# Antibody designs against a bacterial histidine triad domain protein

The methionine at the very N-terminus of the target, a bacterial histidine triad domain protein, reached between the two chains of the starting antibody Fv, as far as a framework tryptophan.

Target: MSFTLFEKICAGEIPADIVYQDDQCVCFRDIGPQAPTHLLLVPRKPIPRLSLADEGDAALLGHMMLAAGKIARSLGIDESGFRLVINNGPDAGEAVPHLHMHILAGRKLEWPPG

Starting Fv: VH: QVQLVQSGAEVKKPGASVKVSCKASGYTFTSSQMNWVRQAPGQGLEWMGEIFFYNGYSYYDEKFQGRVTMTRDTSISTAYMELSRLRSDDTAVYYCARDEYTLYGNEEYWGQGTTVTVSS VL: DIQMTQSPSFLSASVGDRVTITCRASQSRSDYFAWYQQKPEKAPKRLIYKAKTLDSGVPSRFSGSGSGTEFTLTISSLQPEDFATYYCQQSDLFSVTFGQGTKLEIK

Predicted complex (target, then binder):
Amino acid sequence: MSFTLFEKICAGEIPADIVYQDDQCVCFRDIGPQAPTHLLLVPRKPIPRLSLADEGDAALLGHMMLAAGKIARSLGIDESGFRLVINNGPDAGEAVPHLHMHILAGRKLEWPPG
Amino acid sequence: QVQLVQSGAEVKKPGASVKVSCKASGYTFTSSQMNWVRQAPGQGLEWMGEIFFYNGYSYYDEKFQGRVTMTRDTSISTAYMELSRLRSDDTAVYYCARDEYTLYGNEEYWGQGTTVTVSS
Amino acid sequence: DIQMTQSPSFLSASVGDRVTITCRASQSRSDYFAWYQQKPEKAPKRLIYKAKTLDSGVPSRFSGSGSGTEFTLTISSLQPEDFATYYCQQSDLFSVTFGQGTKLEIK
């Protein structure tokens, strides 16, 4: 029916603490962080979830993976380490129907992850 | 199967407030927005606003700004719409609606509707 | 705000007829355009989203098309259960707008 939450954030209609953006994606801080560093990296294109992406999204998805590395280096979390999480579907705890990659850092991250 | 179950019919006097609830029952794995839509007798559909379960942000149609408040309680999968300073032309059926992406595409769910009657 | 004009407001037709309903919008956003069916005392049911994509379980006699600011719902061969009120709907970043409706009645 209406635009997704992350579409509105990417367009500047809902305020967010943006730490990176380009013409393909936006990265902002999560307002309910689960780690000292908790970011959400989202494509501007409203792909609902990873399992619904197609071959036309390959360049965008690759760009987002490289952007995550660049963001981590710029924030100084590349050496201490970070974890990327994409939640897809109910058992994974998908929260918003707009593809997003969590970037978690700033503490010891446990195994198993959940 | 997701079902949206709304609170029961209400009769109100002008100047009062009404609060309608909408509970998602069954399985709901996304925290996408809940939309609120009303329909006056014999009239068309009118969007009132939306609330995002993820962060609680609400966005209201300009017509209702200042009179409507939308909230949610994620622990019980319930959204609320409160309309204040009721007038007789607020008499309508109030619906909640949301959509969800499945493996087979987007599916949209509507509540059964809540009749609100405003009369002196 | 999106302004939407739906035509006709009333339509009388027979079982088996081909029917078209047109919606003109102030903005061209086919990816946020939908068609709804509503029967008396029932919640609306979405038939088509993204201008052309049928919802699950919607019969193939329903189809959507659109170009620029004009969108059309077509029912290729009316059935008894198709007599209802139909609404178009479009969204932008700020709002969701419904057309005023088309009541489809038995001739």

All structures and changes in binding were computed from modelled interfaces, not measured. Antibody residues are marked heavy or light and numbered sequentially along each chain; unmarked residues belong to the target. The baseline was the best design so far, initially the starting Fv.

## 1. Light p.Phe94Lys

Light p.Phe94Lys was predicted to be advantageous and became the baseline. Both side chains at this CDR-L3 position lay against Glu13. A positive charge probably suited that acidic neighbour better than a nonpolar ring.

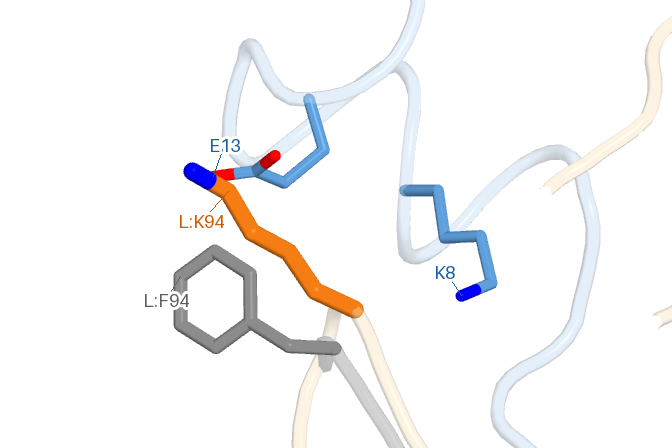
Light p.Phe94Lys near Lys8 and Glu13, with the old side chain gray, the new one orange and target residues blue. The close-ups each come from a single predicted structure, whose polar contacts are dashed; the discussion ignores those that don't recur across predictions.

## 2. Heavy p.Tyr27Trp + heavy p.Tyr101Arg

This design was predicted to bind more weakly and was dropped. Heavy Trp27 preserved a CDR-H1 contact with Pro90. In CDR-H3, heavy Arg101 still met Pro48 and kept its backbone hydrogen bond to Arg49, but lost Leu52. Reduced hydrophobic contact and like charge near Arg49 may both have contributed.

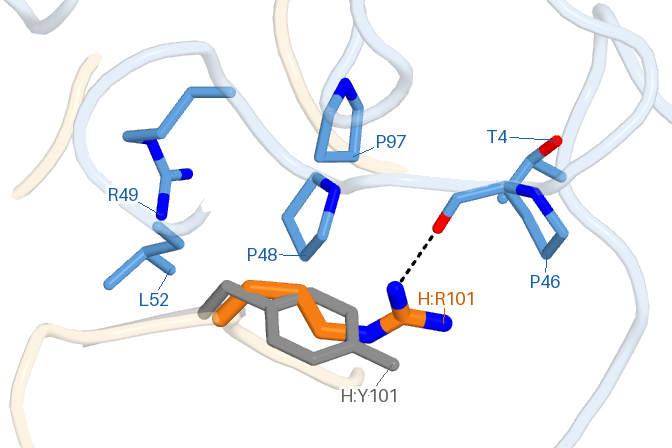
Heavy p.Tyr101Arg near Pro48, Arg49 and Leu52.

## 3. Heavy p.Phe52Tyr + light p.Asp92Asn

These changes were predicted to be tolerated, without benefit, and the baseline stayed. In CDR-H2, heavy Tyr52 retained the ring's contacts and added hydrogen bonds to Lys8 and the Phe3 backbone. Light residue 92 only grazed Phe3 in either form. Light Gln89 lost its bond to the Met1 backbone, possibly offsetting the gains.

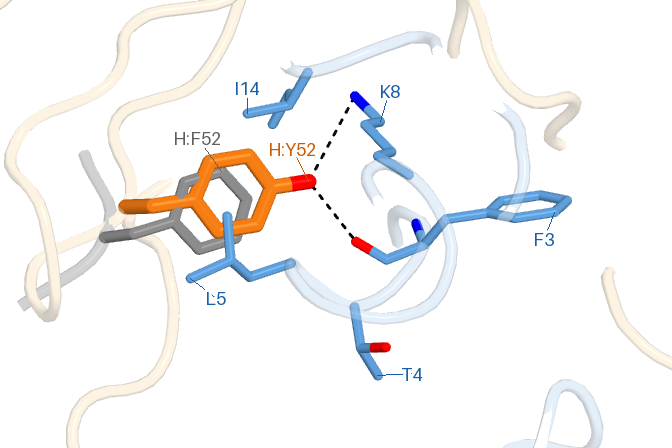
Heavy p.Phe52Tyr among Phe3, Thr4, Leu5, Lys8 and Ile14.

## 4. Heavy p.Ser32Tyr + heavy p.Glu50Ile

The design was predicted to bind more tightly, and both changes were kept. Heavy Ser32 had scarcely reached the target from CDR-H1, whereas tyrosine covered Glu94, Ala95 and Pro97 and hydrogen-bonded to Glu94. In CDR-H2, heavy Ile50 gave up glutamate's salt bridge with Lys8 and hydrogen bond to Ser2. The added coverage may have outweighed those losses, although neither change was tried alone.

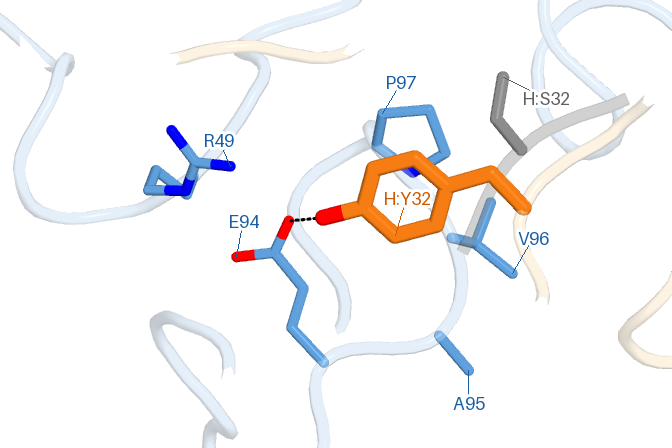
Heavy p.Ser32Tyr beside Glu94, Ala95 and Pro97.

## 5. Heavy p.Tyr101Val + light p.Val96Met

The pair was predicted to be damaging and was discarded. Heavy Val101 kept Pro48 and the backbone bond to Arg49 but seemed too short to reach Leu52 and Pro97. In CDR-L3, light Met96 found no stable contact where valine had rested against Met1 and Ser2. Either loss could have mattered.

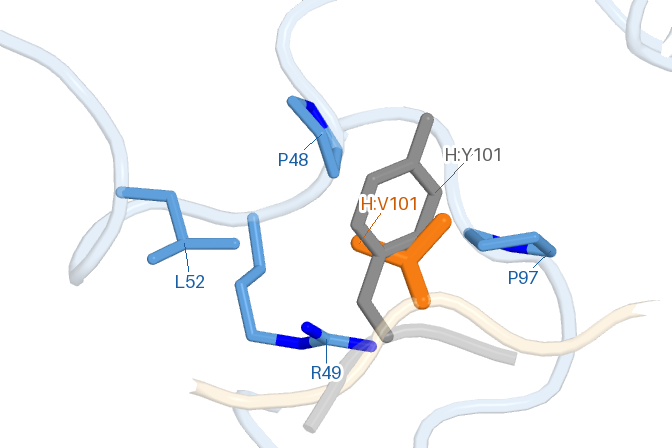
Heavy p.Tyr101Val with Pro48, Arg49, Leu52 and Pro97.

## 6. Heavy p.Tyr32Lys + heavy p.Tyr101Met

Weaker binding was predicted, so the baseline held. Heavy Lys32 merely brushed Glu94 and Ala95, losing the tyrosine's packing and hydrogen bond. Heavy Met101 contacted Pro48, Arg49 and Leu52 but no longer Pro97. In this pairing, a charge complementary to Glu94 apparently could not make up for the two rings.

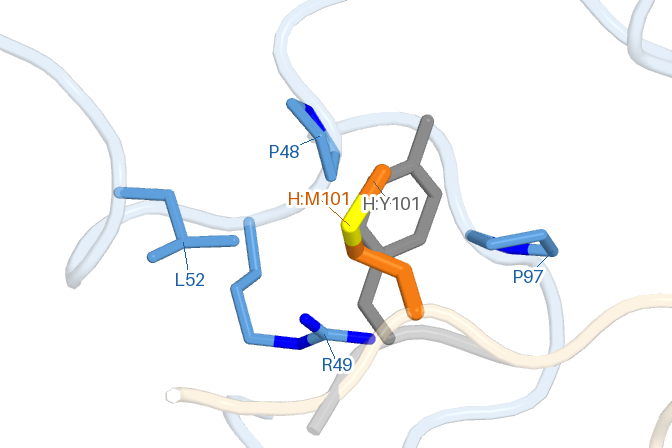
Heavy p.Tyr101Met near Pro48, Arg49, Leu52 and Pro97.

## 7. Heavy p.Asn55Tyr + light p.Arg29Leu

This combination was predicted to be damaging and was set aside. Heavy Tyr55, in CDR-H2, kept Leu5 while adding Ile31 and a hydrogen bond to Asp30. Light Leu29, in CDR-L1, lost a marginal contact with Phe3. Meanwhile heavy Phe52 traded Lys8 and Ile14 for Phe3, and heavy Tyr32 lost its bond to Glu94, suggesting that the local gains came with a costly rearrangement.

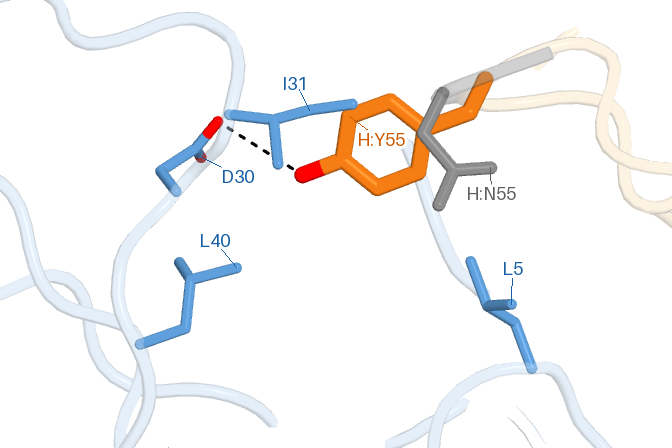
Heavy p.Asn55Tyr beside Leu5, Asp30 and Ile31.

## 8. Heavy p.Asp99Glu

Heavy p.Asp99Glu was predicted to be tolerated but neutral, and was not adopted. Aspartate had hardly touched Met1; the longer glutamate hydrogen-bonded to its backbone from CDR-H3. That bond may only have repaid the cost of desolvating and ordering the side chain.

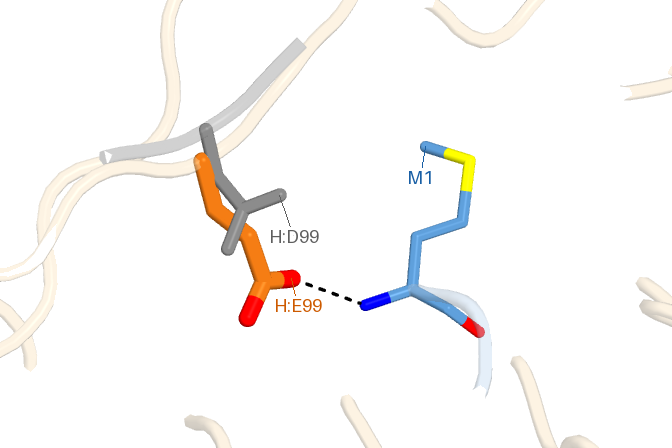
Heavy p.Asp99Glu next to Met1.

## 9. Light p.Tyr32Phe

With light p.Tyr32Phe, the design was predicted to bind about as tightly as the baseline, which was retained. The CDR-L1 ring still lay against Phe3 but lost its hydrogen bond to Glu7, and a salt bridge between light Lys94 and Glu13 also disappeared. The hydroxyl therefore seemed dispensable.

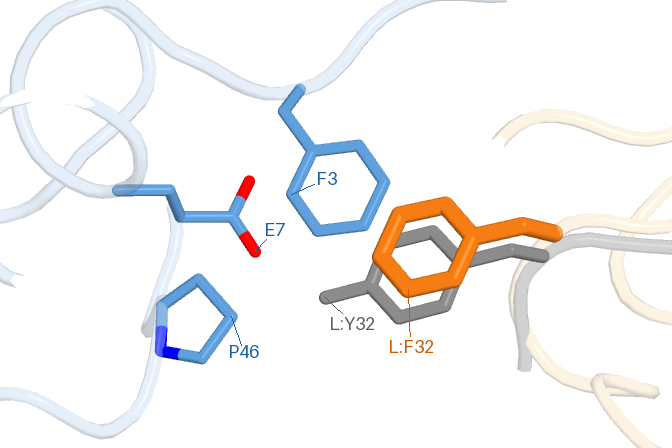
Light p.Tyr32Phe with Phe3 and Glu7.

## 10. Heavy p.Phe29Tyr + light p.Arg29Asn

Together these changes were predicted to be advantageous, and both entered the baseline. In CDR-H1, heavy Phe29 had only skimmed Pro90 and Glu94. Tyrosine settled against both, reached Gly89 and hydrogen-bonded to Arg49. Light residue 29 remained at the fringe of Phe3. The contacts pointed to the new hydroxyl anchoring the ring, though no design separated the two changes.

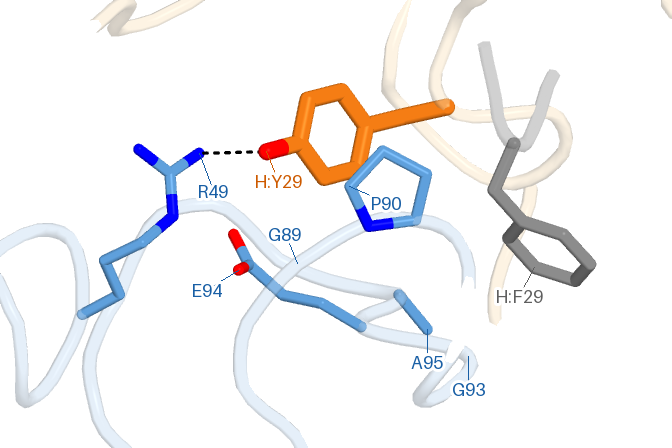
Heavy p.Phe29Tyr near Arg49, Gly89, Pro90 and Glu94.

## 11. Heavy p.Ala97Ile + light p.Tyr32Pro

The resulting design was predicted to bind more weakly and went no further. Heavy Ile97 made fuller contact with Met1 from the base of CDR-H3. Light Pro32 kept Phe3 but lost Glu7, and heavy Tyr29 lost Arg49, Gly89 and Glu94. Since the Glu7 bond had seemed dispensable, likelier causes were the missing ring, proline's backbone constraint or crowding by isoleucine.

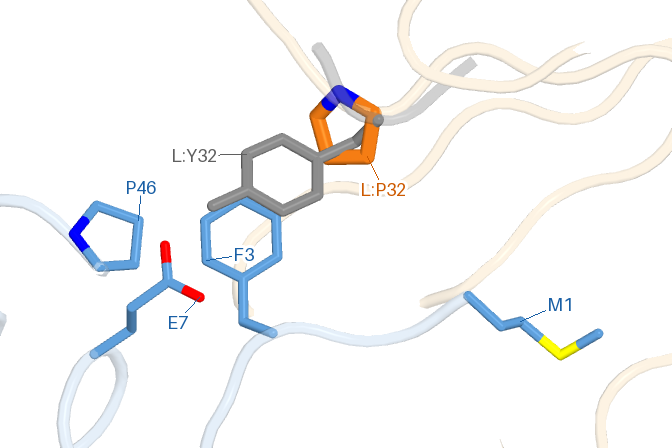
Light p.Tyr32Pro with Met1, Phe3 and Glu7.

## 12. Heavy p.Thr28Met + heavy p.Asn35Met

These two CDR-H1 changes were predicted to be damaging, and neither was kept. Heavy residue 28 stayed peripheral to Pro90, while heavy Met35 lost asparagine's contact with Met1. Heavy Tyr29 again lost Arg49, Gly89 and Glu94, perhaps because the longer side chains shifted the loop.

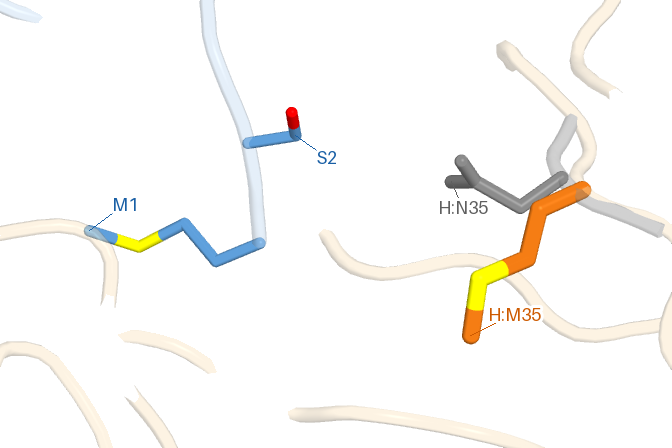
Heavy p.Asn35Met near Met1 and Ser2.

## 13. Heavy p.Ser31Leu + light p.Leu93Trp

This pair was predicted to be severely damaging and was rejected. In the baseline, heavy Ser31 touched Ala95 from CDR-H1, and light Leu93 sat among Phe3, Lys8 and Ala11 from CDR-L3. The new complex could not be modelled reliably, so crowding by the bulkier residues remained a guess.

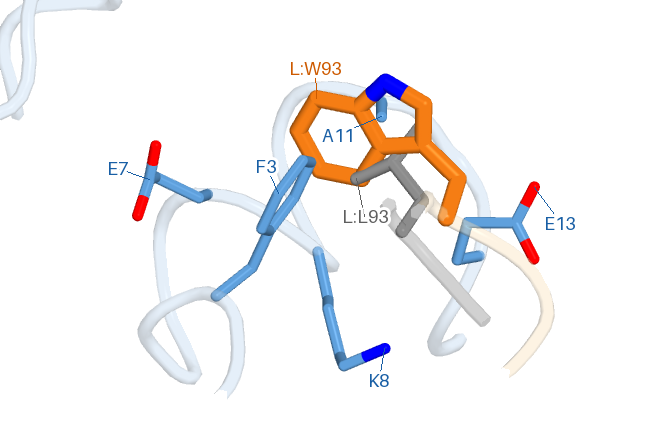
Light p.Leu93Trp with Phe3, Lys8 and Ala11.

## 14. Heavy p.Tyr54Leu + light p.Leu93Ala

The design was predicted to bind far more weakly, leaving the baseline in place. In CDR-H2, heavy Leu54 kept Leu5 and Val96 but lost Leu40, Ala95 and Asp30, including the hydrogen bond. Light Ala93 retained only its backbone bond to Lys8. Shrinking both residues probably left two largely hydrophobic patches underfilled.

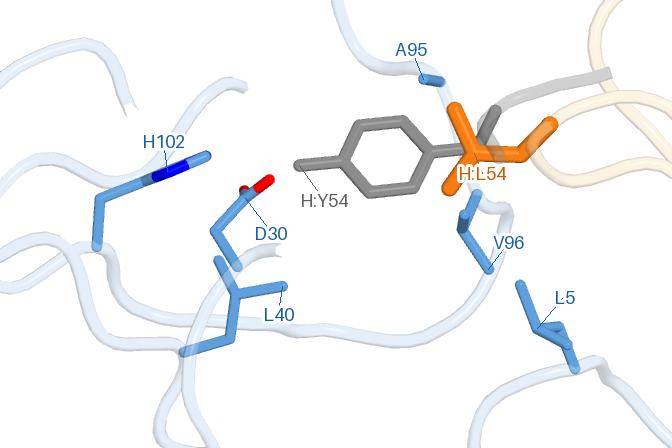
Heavy p.Tyr54Leu among Leu5, Asp30, Leu40, Ala95 and Val96.

## 15. Heavy p.Tyr32Val + light p.Ser91Thr

These changes were predicted to be damaging and were not carried forward. Heavy Tyr32 had spanned Glu94 to Pro97 and hydrogen-bonded to Arg49 and Glu94; valine only grazed Ala95. Heavy Tyr29 also lost its Arg49 bond. In CDR-L3, light Thr91 preserved serine's contacts with Met1 and Phe3 and added Ser2, making the heavy change the likelier cause.

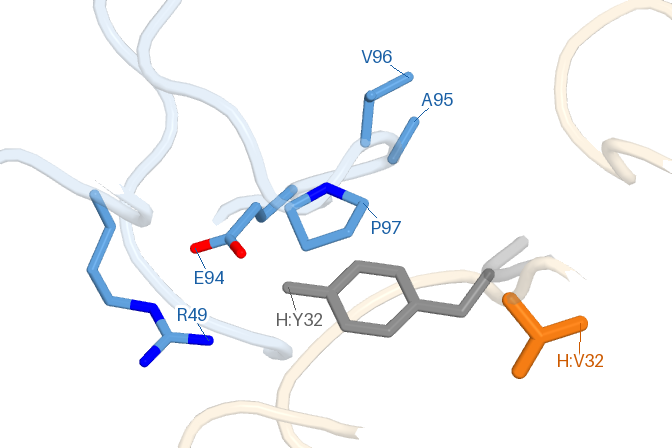
Heavy p.Tyr32Val near Arg49, Glu94, Ala95, Val96 and Pro97.

## The final design

Design 10 was the best overall and was predicted to bind far more tightly than the start. It carried heavy p.Phe29Tyr + heavy p.Ser32Tyr + heavy p.Glu50Ile + light p.Arg29Asn + light p.Phe94Lys, and its interface was modelled with confidence.

Final Fv: VH: QVQLVQSGAEVKKPGASVKVSCKASGYTYTSYQMNWVRQAPGQGLEWMGIIFFYNGYSYYDEKFQGRVTMTRDTSISTAYMELSRLRSDDTAVYYCARDEYTLYGNEEYWGQGTTVTVSS VL: DIQMTQSPSFLSASVGDRVTITCRASQSNSDYFAWYQQKPEKAPKRLIYKAKTLDSGVPSRFSGSGSGTEFTLTISSLQPEDFATYYCQQSDLKSVTFGQGTKLEIK

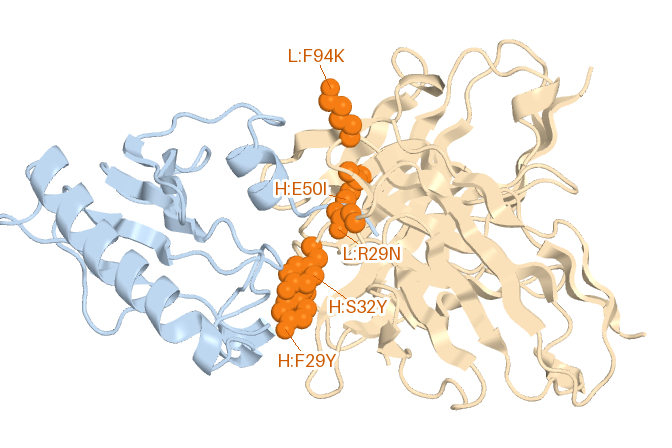
The final complex, with the target pale blue, the antibody pale orange and side chains that differ from the start as orange spheres.

## What the target wanted

The predictions favored tyrosines that both packed and hydrogen-bonded: heavy 29 and 32 against Arg49 and the Gly89 to Pro97 loop, and heavy 54 beside Leu5, Asp30 and Val96. They also favored tyrosine at heavy 101 over Pro48 and Leu52, an aromatic ring at light 32 against Phe3, a mid-sized leucine at light 93, and lysine over phenylalanine at light 94, facing Glu13. Around Met1, they favored keeping heavy Asn35 and light Val96 rather than lengthening them to methionine.

The models argued against replacing the heavy-chain tyrosines with non-aromatic residues, markedly resizing light 93, or assuming that an extra hydrogen bond would tighten binding. Most of these preferences were inferred from paired changes; only light p.Phe94Lys was predicted to be advantageous when tried alone.